# Mutations of a minibinder against an SRPBCC domain-containing protein

The binder covered a surface of helices, strands and loops on the target, an SRPBCC domain-containing protein from *Phenylobacterium* sp., where aromatic side chains lay among polar and charged ones. The 74-residue minibinder met this surface mainly through two helices and its C-terminus.

Target sequence: MAESGIHCEPLRRNGAYLKGVMTLHTPHAPDAVWAALTEPEHLVNWLAPGEIELRPGGAVRLDFQHSGVVIDSQVLRLNPPTTLSYSWSRPGEPLRPIDWTLVADGEEGSPLTLCVQVPGSEDAARACAGWAAHLEMLAACLEGVPVKFPFETFQARRAAYAAGHALSG

Starting binder: MKYNYSIEPKEFEKFLKDLDFKILEDEDGFYILAKVEKNKETGEETIKPLGKDGEPQKQKSYEEVQLALAVVLI

Backbone model:
Amino acid sequence: MAESGIHCEPLRRNGAYLKGVMTLHTPHAPDAVWAALTEPEHLVNWLAPGEIELRPGGAVRLDFQHSGVVIDSQVLRLNPPTTLSYSWSRPGEPLRPIDWTLVADGEEGSPLTLCVQVPGSEDAARACAGWAAHLEMLAACLEGVPVKFPFETFQARRAAYAAGHALSG
Amino acid sequence: MKYNYSIEPKEFEKFLKDLDFKILEDEDGFYILAKVEKNKETGEETIKPLGKDGEPQKQKSYEEVQLALAVVLI
């Protein structure tokens, strides 16, 4: 039986940022994966209520009502169904790019890569472990069985990121 | 079959402590997620309720705290 899996690369410095790269390996078709990244009825099941206007400079508004967090930014890059980038920013915050890349013609599923850039003054290990946990929720969403945030796997990945030297490539 | 990543309350509070968070409870029974900040030089801890403009964000349930935490992590 084929199962989804998430591979996380060690954090790497990129100027003033720390960069995390992670890949979800999924058997689902590229169009289904793209829909889950972009459509409000799917976003609510693994990320947040809100919407993304799929055009250059389109509005990105994700409202995490219970936390009081609002992401309010713009599409930075877009090439459907393979590329979507926007900033993980609250109003007035500095740029925190996230970059989605989907392999549309993969022979064994549709690998989805997320690149997260976190300012070096912030806790990149926590942020990237949090994103990997949300990718696990995305994988469940694609299976039609949404799940809650996976705190145990988050904890394990956060520890792996913090240990750093074993994962540096 | 369902995928369910539920976590027991005792284990969740241990998890929060490991992340330097804690749950406060107000007089009305609402929960408030708070960050624990530790001074590296003195070891002194300061409890900072999460919210806007000094107003703590109140949560009605354990599930709402978990949702709030998931977002605050990223």

All structures and binding changes were computed, not measured. Each mutant was compared with the baseline, the best design up to that point. Residues belong to the binder unless marked as the target's.

## 1. Glu64 to Leu and Leu73 to Phe

Mutating Glu64 to Leu and Leu73 to Phe, both in helix 2, was predicted to weaken binding. Position 64 lost contact with target His66. Leu73 had touched target Arg126, Phe149 and Phe154, whereas Phe73 lay against target Phe64, Trp88, Gly130, Trp131 and His134. The ring may have competed for this site with Ile74, which lost target His134, but neither mutation was isolated.

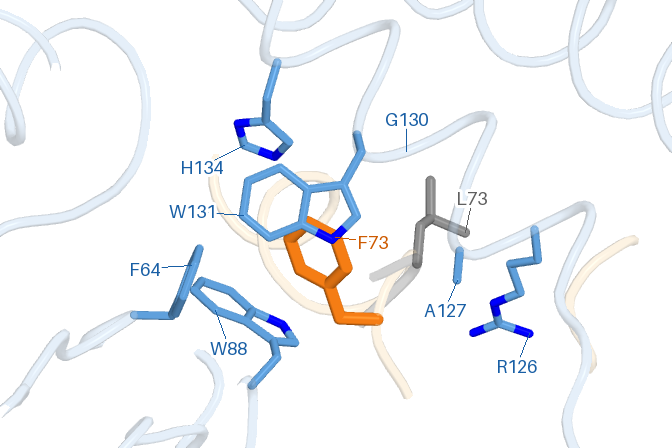
Leu73 to Phe near target Trp88, Trp131 and His134, with the old side chain gray, the new one orange and target residues blue. Each close-up shows one of several predicted models, with close polar atoms joined by dashes; only those that persist from model to model count as bonds in the text.

## 2. Leu73 to Glu

Leu73 to Glu ranked worse. Leucine had provided nonpolar packing and a backbone hydrogen bond to target Arg126, while the glutamate could not be placed reliably. A charged group probably suited the rings of target Phe149 and Phe154 poorly.

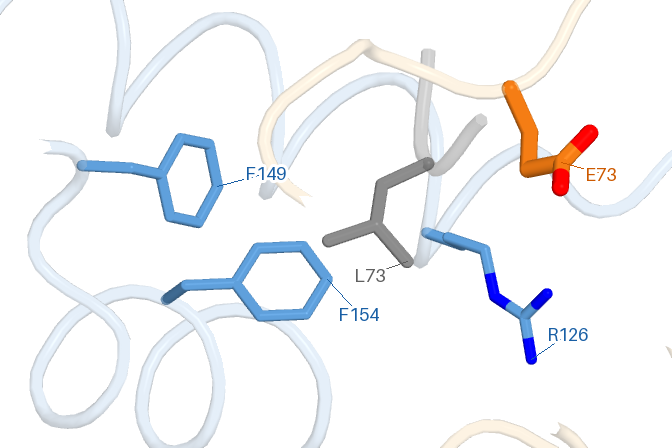
Leu73 to Glu, with target Arg126, Phe149 and Phe154.

## 3. Leu69 to Ile and Ala70 to Gln

Leu69 to Ile and Ala70 to Gln, in helix 2, gave a predicted gain. Position 69 stayed against target Phe151. Gln70 kept alanine's contact with target Phe149 and backbone hydrogen bond to target His134, and added packing against that histidine. Its longer reach may have helped, although the two effects were not separated. Both mutations entered the baseline.

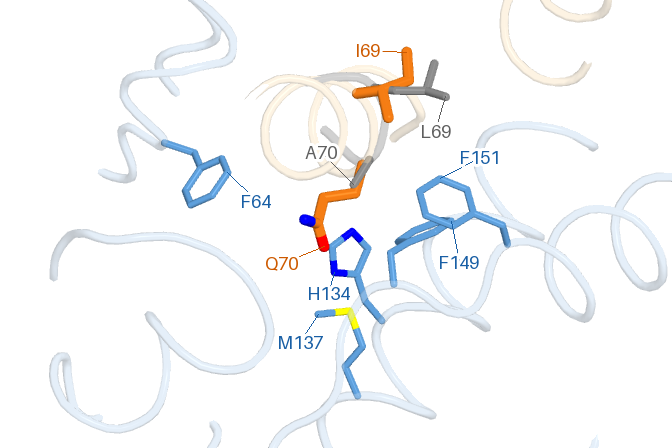
Leu69 to Ile and Ala70 to Gln, with target His134, Phe149 and Phe151.

## 4. Phe12 to Gln and Leu67 to Asn

Phe12 to Gln in helix 1, with Leu67 to Asn in helix 2, produced a large predicted loss. Phe12 had rested against target Phe151, and Leu67 against target Phe64 and His66. Neither amide held a lasting contact, suggesting that removing nonpolar packing from both helices at once was costly.

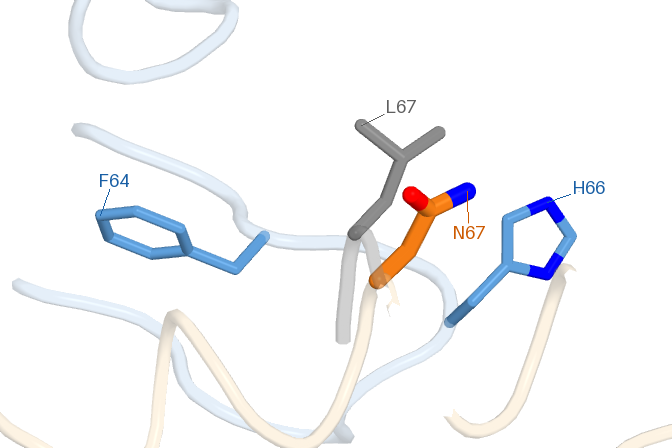
Leu67 to Asn, with target Phe64 and His66.

## 5. Phe15 to Tyr and Leu67 to Arg

With Phe15 to Tyr in helix 1 and Leu67 to Arg, predicted binding was reduced. Tyr15 kept target Phe151 and Gln155 but lost target Phe154, while Arg67 kept target His66 but lost target Phe64. Each more polar replacement thus gave up an aromatic partner, and either could have been responsible.

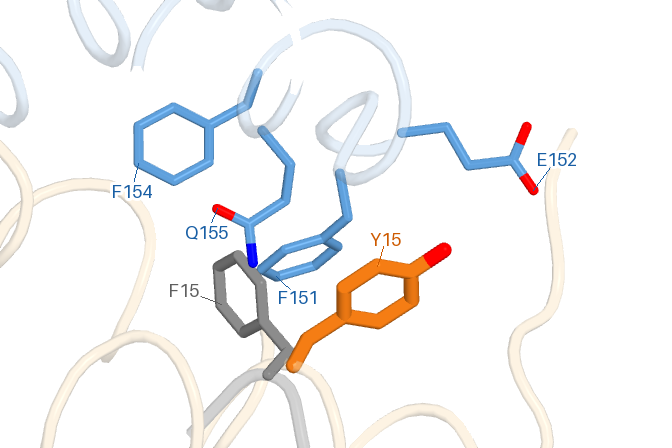
Phe15 to Tyr, with target Phe151, Phe154 and Gln155.

## 6. Lys40 to Gln

Lys40 to Gln left predicted binding essentially unchanged. Neither side chain at this loop position engaged the target consistently, so the charge probably mattered little.

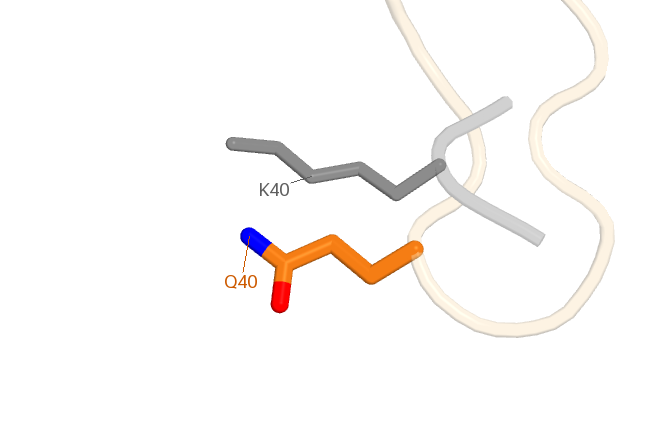
Lys40 to Gln, with no target residue near enough to draw.

## 7. Ile74 to Gln

The predicted effect of Ile74 to Gln, at the C-terminus, was negative. Isoleucine had nestled among target Trp88, Ala127, Gly130, Trp131 and His134. Glutamine kept most of these contacts and hydrogen-bonded to target His134, but backbone hydrogen bonds from positions 70, 73 and 74 disappeared. The new bond apparently did not repay placing an amide in a largely nonpolar site.

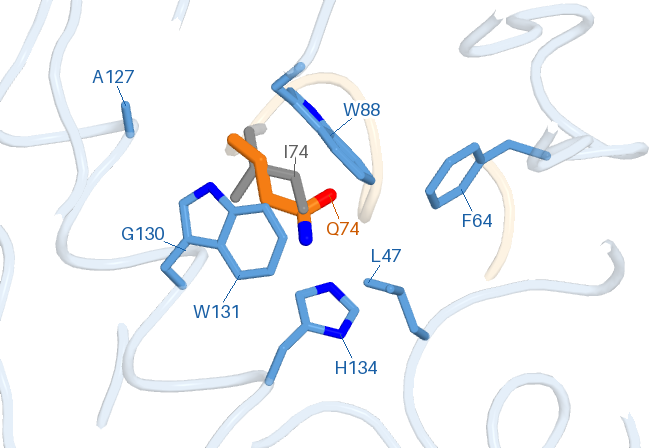
Ile74 to Gln, with target Trp88, Trp131 and His134.

## 8. Leu50 to Phe

The loop mutation Leu50 to Phe ranked about level with the baseline. Both residues only grazed target Ser67, and the larger ring found no additional packing.

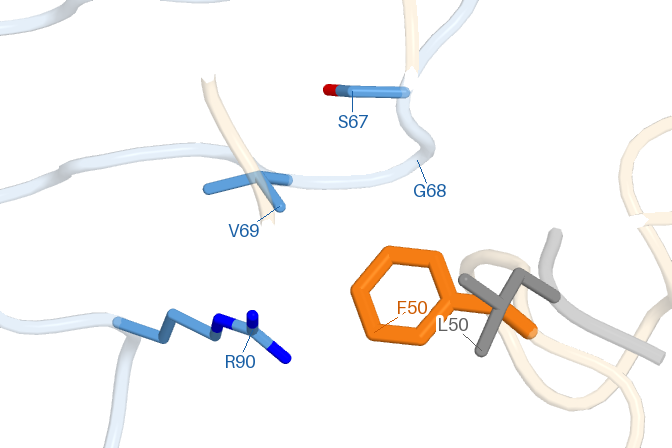
Leu50 to Phe, with target Ser67, Gly68, Val69 and Arg90.

## 9. Glu64 to Asp

Glu64 to Asp had a neutral predicted effect. The shorter acid preserved both the charge and the contact with target His66, so side-chain length seemed unimportant here.

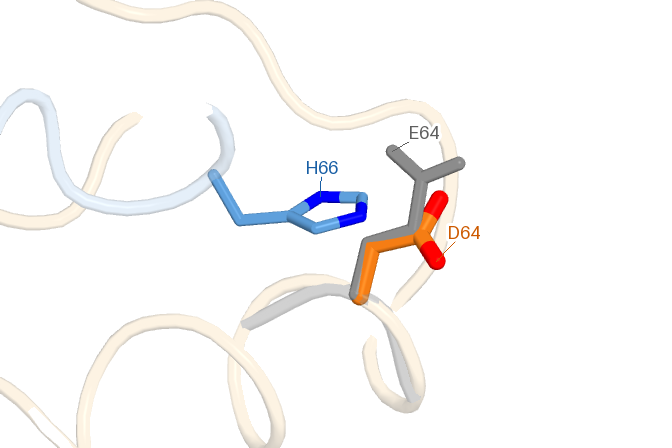
Glu64 to Asp, with target His66.

## 10. Gly51 to Ser and Glu64 to Asn

Combining Gly51 to Ser with Glu64 to Asn left predicted binding about the same. Loop position 51 still only brushed target Gly68. Asn64 lost contact with target His66, as did Gln57, suggesting that both contacts were dispensable.

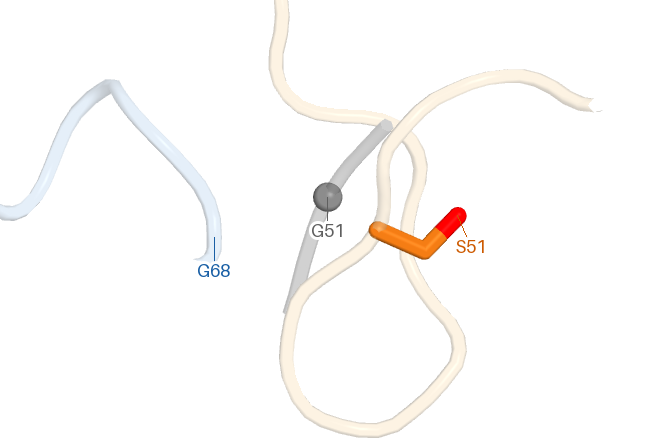
Gly51 to Ser, with target Gly68.

## 11. Glu64 to Met

Glu64 to Met brought neither a predicted gain nor a loss. Methionine lay against target His66 as glutamate had, implying that no charge was required. A salt bridge between Lys52 and target Asp63 also disappeared without evident cost.

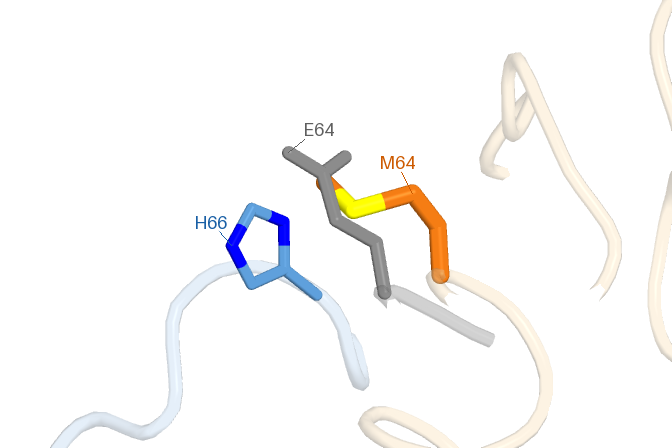
Glu64 to Met, with target His66.

## 12. Leu67 to Gln

After mutation of Leu67 to Gln, predicted binding was essentially unchanged. Glutamine lost leucine's contact with target Phe64 but stayed against target His66 and formed a hydrogen bond to it. That bond may have offset the lost packing; neither Asn67 nor Arg67 had made it.

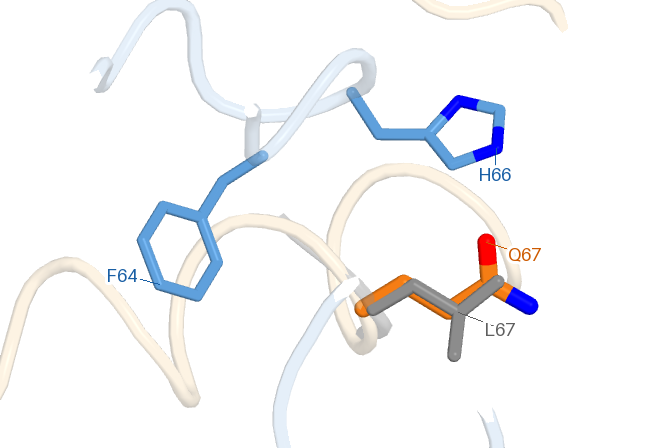
Leu67 to Gln, with target Phe64 and His66.

## 13. Ile74 to Trp

Ile74 to Trp ranked far worse. Tryptophan left the site lined by target Trp88, Gly130, Trp131 and His134 and lay against target Ser67 and Val69 instead. Gln70 also lost its backbone hydrogen bond to target His134. The indole was probably too bulky for the space isoleucine had filled.

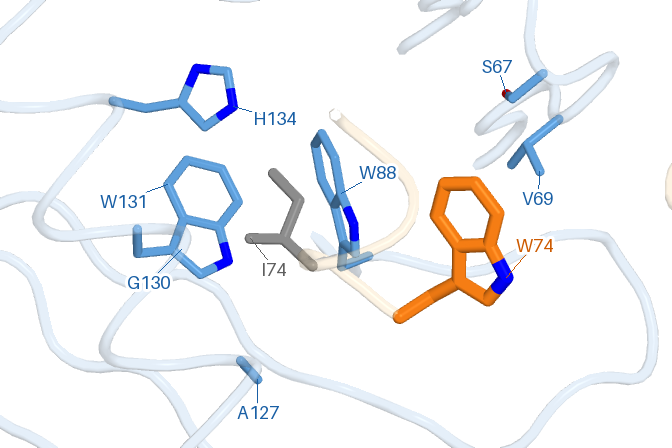
Ile74 to Trp, with target Ser67, Val69, Trp88 and Trp131.

## 14. Val72 to Tyr

Val72 to Tyr, in helix 2, was predicted to strengthen binding. Valine had touched only target Ser67. Tyrosine kept that contact, hydrogen-bonded to the serine's backbone and reached target Val69. A ring bearing a hydroxyl seemed to suit this patch, which offered both nonpolar surface and a backbone partner. The mutant became the baseline.

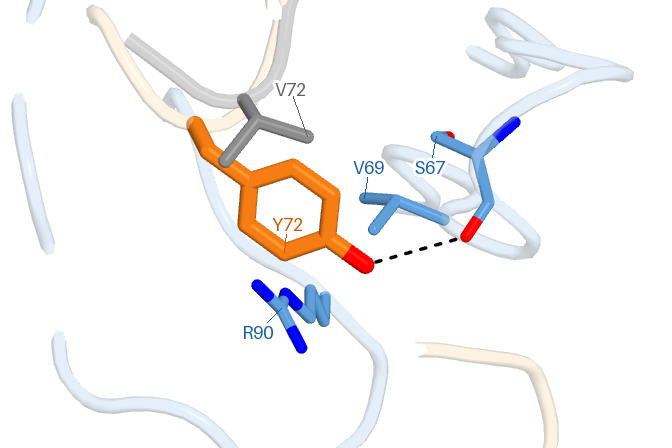
Val72 to Tyr, with target Ser67, Val69 and Arg90.

## 15. Leu19 to Asn

With Leu19 to Asn in helix 1, predicted binding was improved. Leucine had leaned against target Arg158, whereas asparagine formed hydrogen bonds to target Gln155 and Arg158. An amide, able to both donate and accept such bonds, probably matched this polar border of the aromatic patch better. The mutation was carried forward.

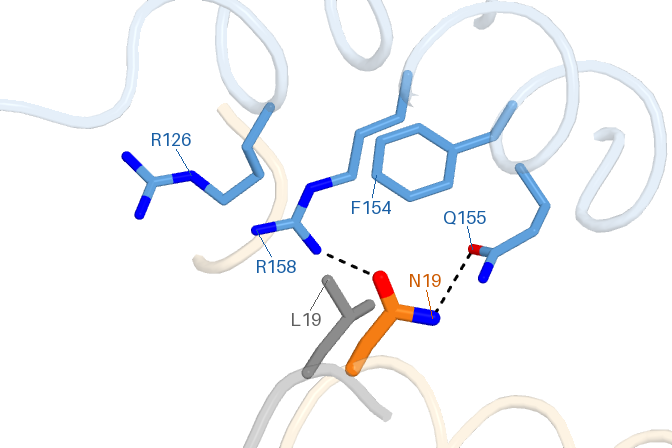
Leu19 to Asn, with target Phe154, Gln155 and Arg158.

## 16. Lys40 to Gln

On the updated baseline, Lys40 to Gln had no appreciable predicted effect. The loop residue again lacked a persistent target contact before and after mutation.

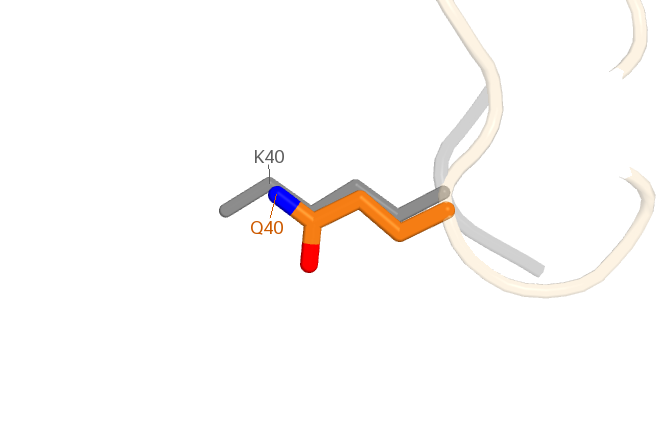
Lys40 to Gln, with the target too distant to be drawn.

## 17. Lys35 to Leu and Lys40 to Gln

Lys35 to Leu in strand 2, together with Lys40 to Gln, ranked about the same as the baseline. Neither position held a target contact in either form. Lys35 had once been close to the like charge of target Arg126, but that proximity ended in mutant 14, presumably leaving no repulsion to relieve.

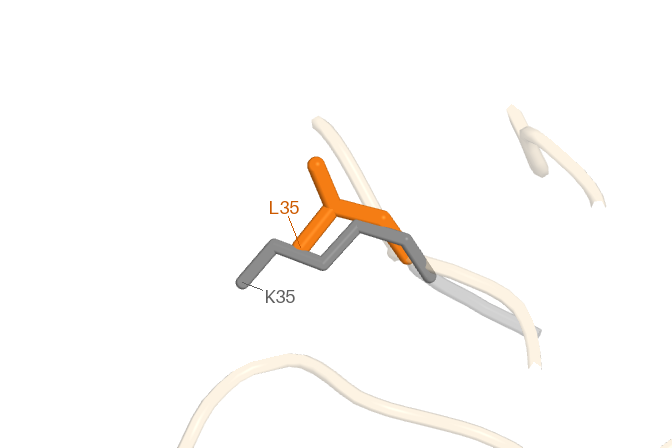
Lys35 to Leu, with no target residue close enough to show.

## The best design and what the target favored

Mutant 15 was the best design, carrying Leu19 to Asn, Leu69 to Ile, Ala70 to Gln and Val72 to Tyr. It ranked far better than the starting binder, and its interface was predicted with confidence.

Final binder: MKYNYSIEPKEFEKFLKDNDFKILEDEDGFYILAKVEKNKETGEETIKPLGKDGEPQKQKSYEEVQLAIQVYLI

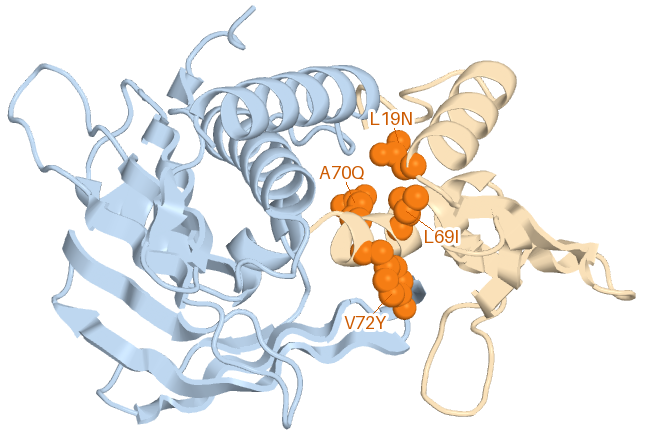
The final complex, with the target pale blue, the binder pale orange and side chains that differ from the start as orange spheres.

The predictions favored nonpolar side chains of fitting size against the target's aromatic residues: Ile74 between target Trp88, Trp131 and His134, and Leu73 against target Phe149 and Phe154. They also supported Phe12, Phe15 and Ile69 around target Phe151, and Gln70 against target His134, although these positions were changed only in double mutants.

Polar groups were favored where they found partners beside this core, with Asn19 bonding to target Gln155 and Arg158, and Tyr72 to the backbone of target Ser67. Position 67 accepted leucine or a hydrogen-bonding glutamine, position 64 tolerated several side chains, and the mutations at 35, 40, 50 and 51 made little difference. The predictions argued against an acid at 73, an amide or especially a bulky ring at 74 and, less certainly, a ring at 73 or more polar residues at 12 and 15.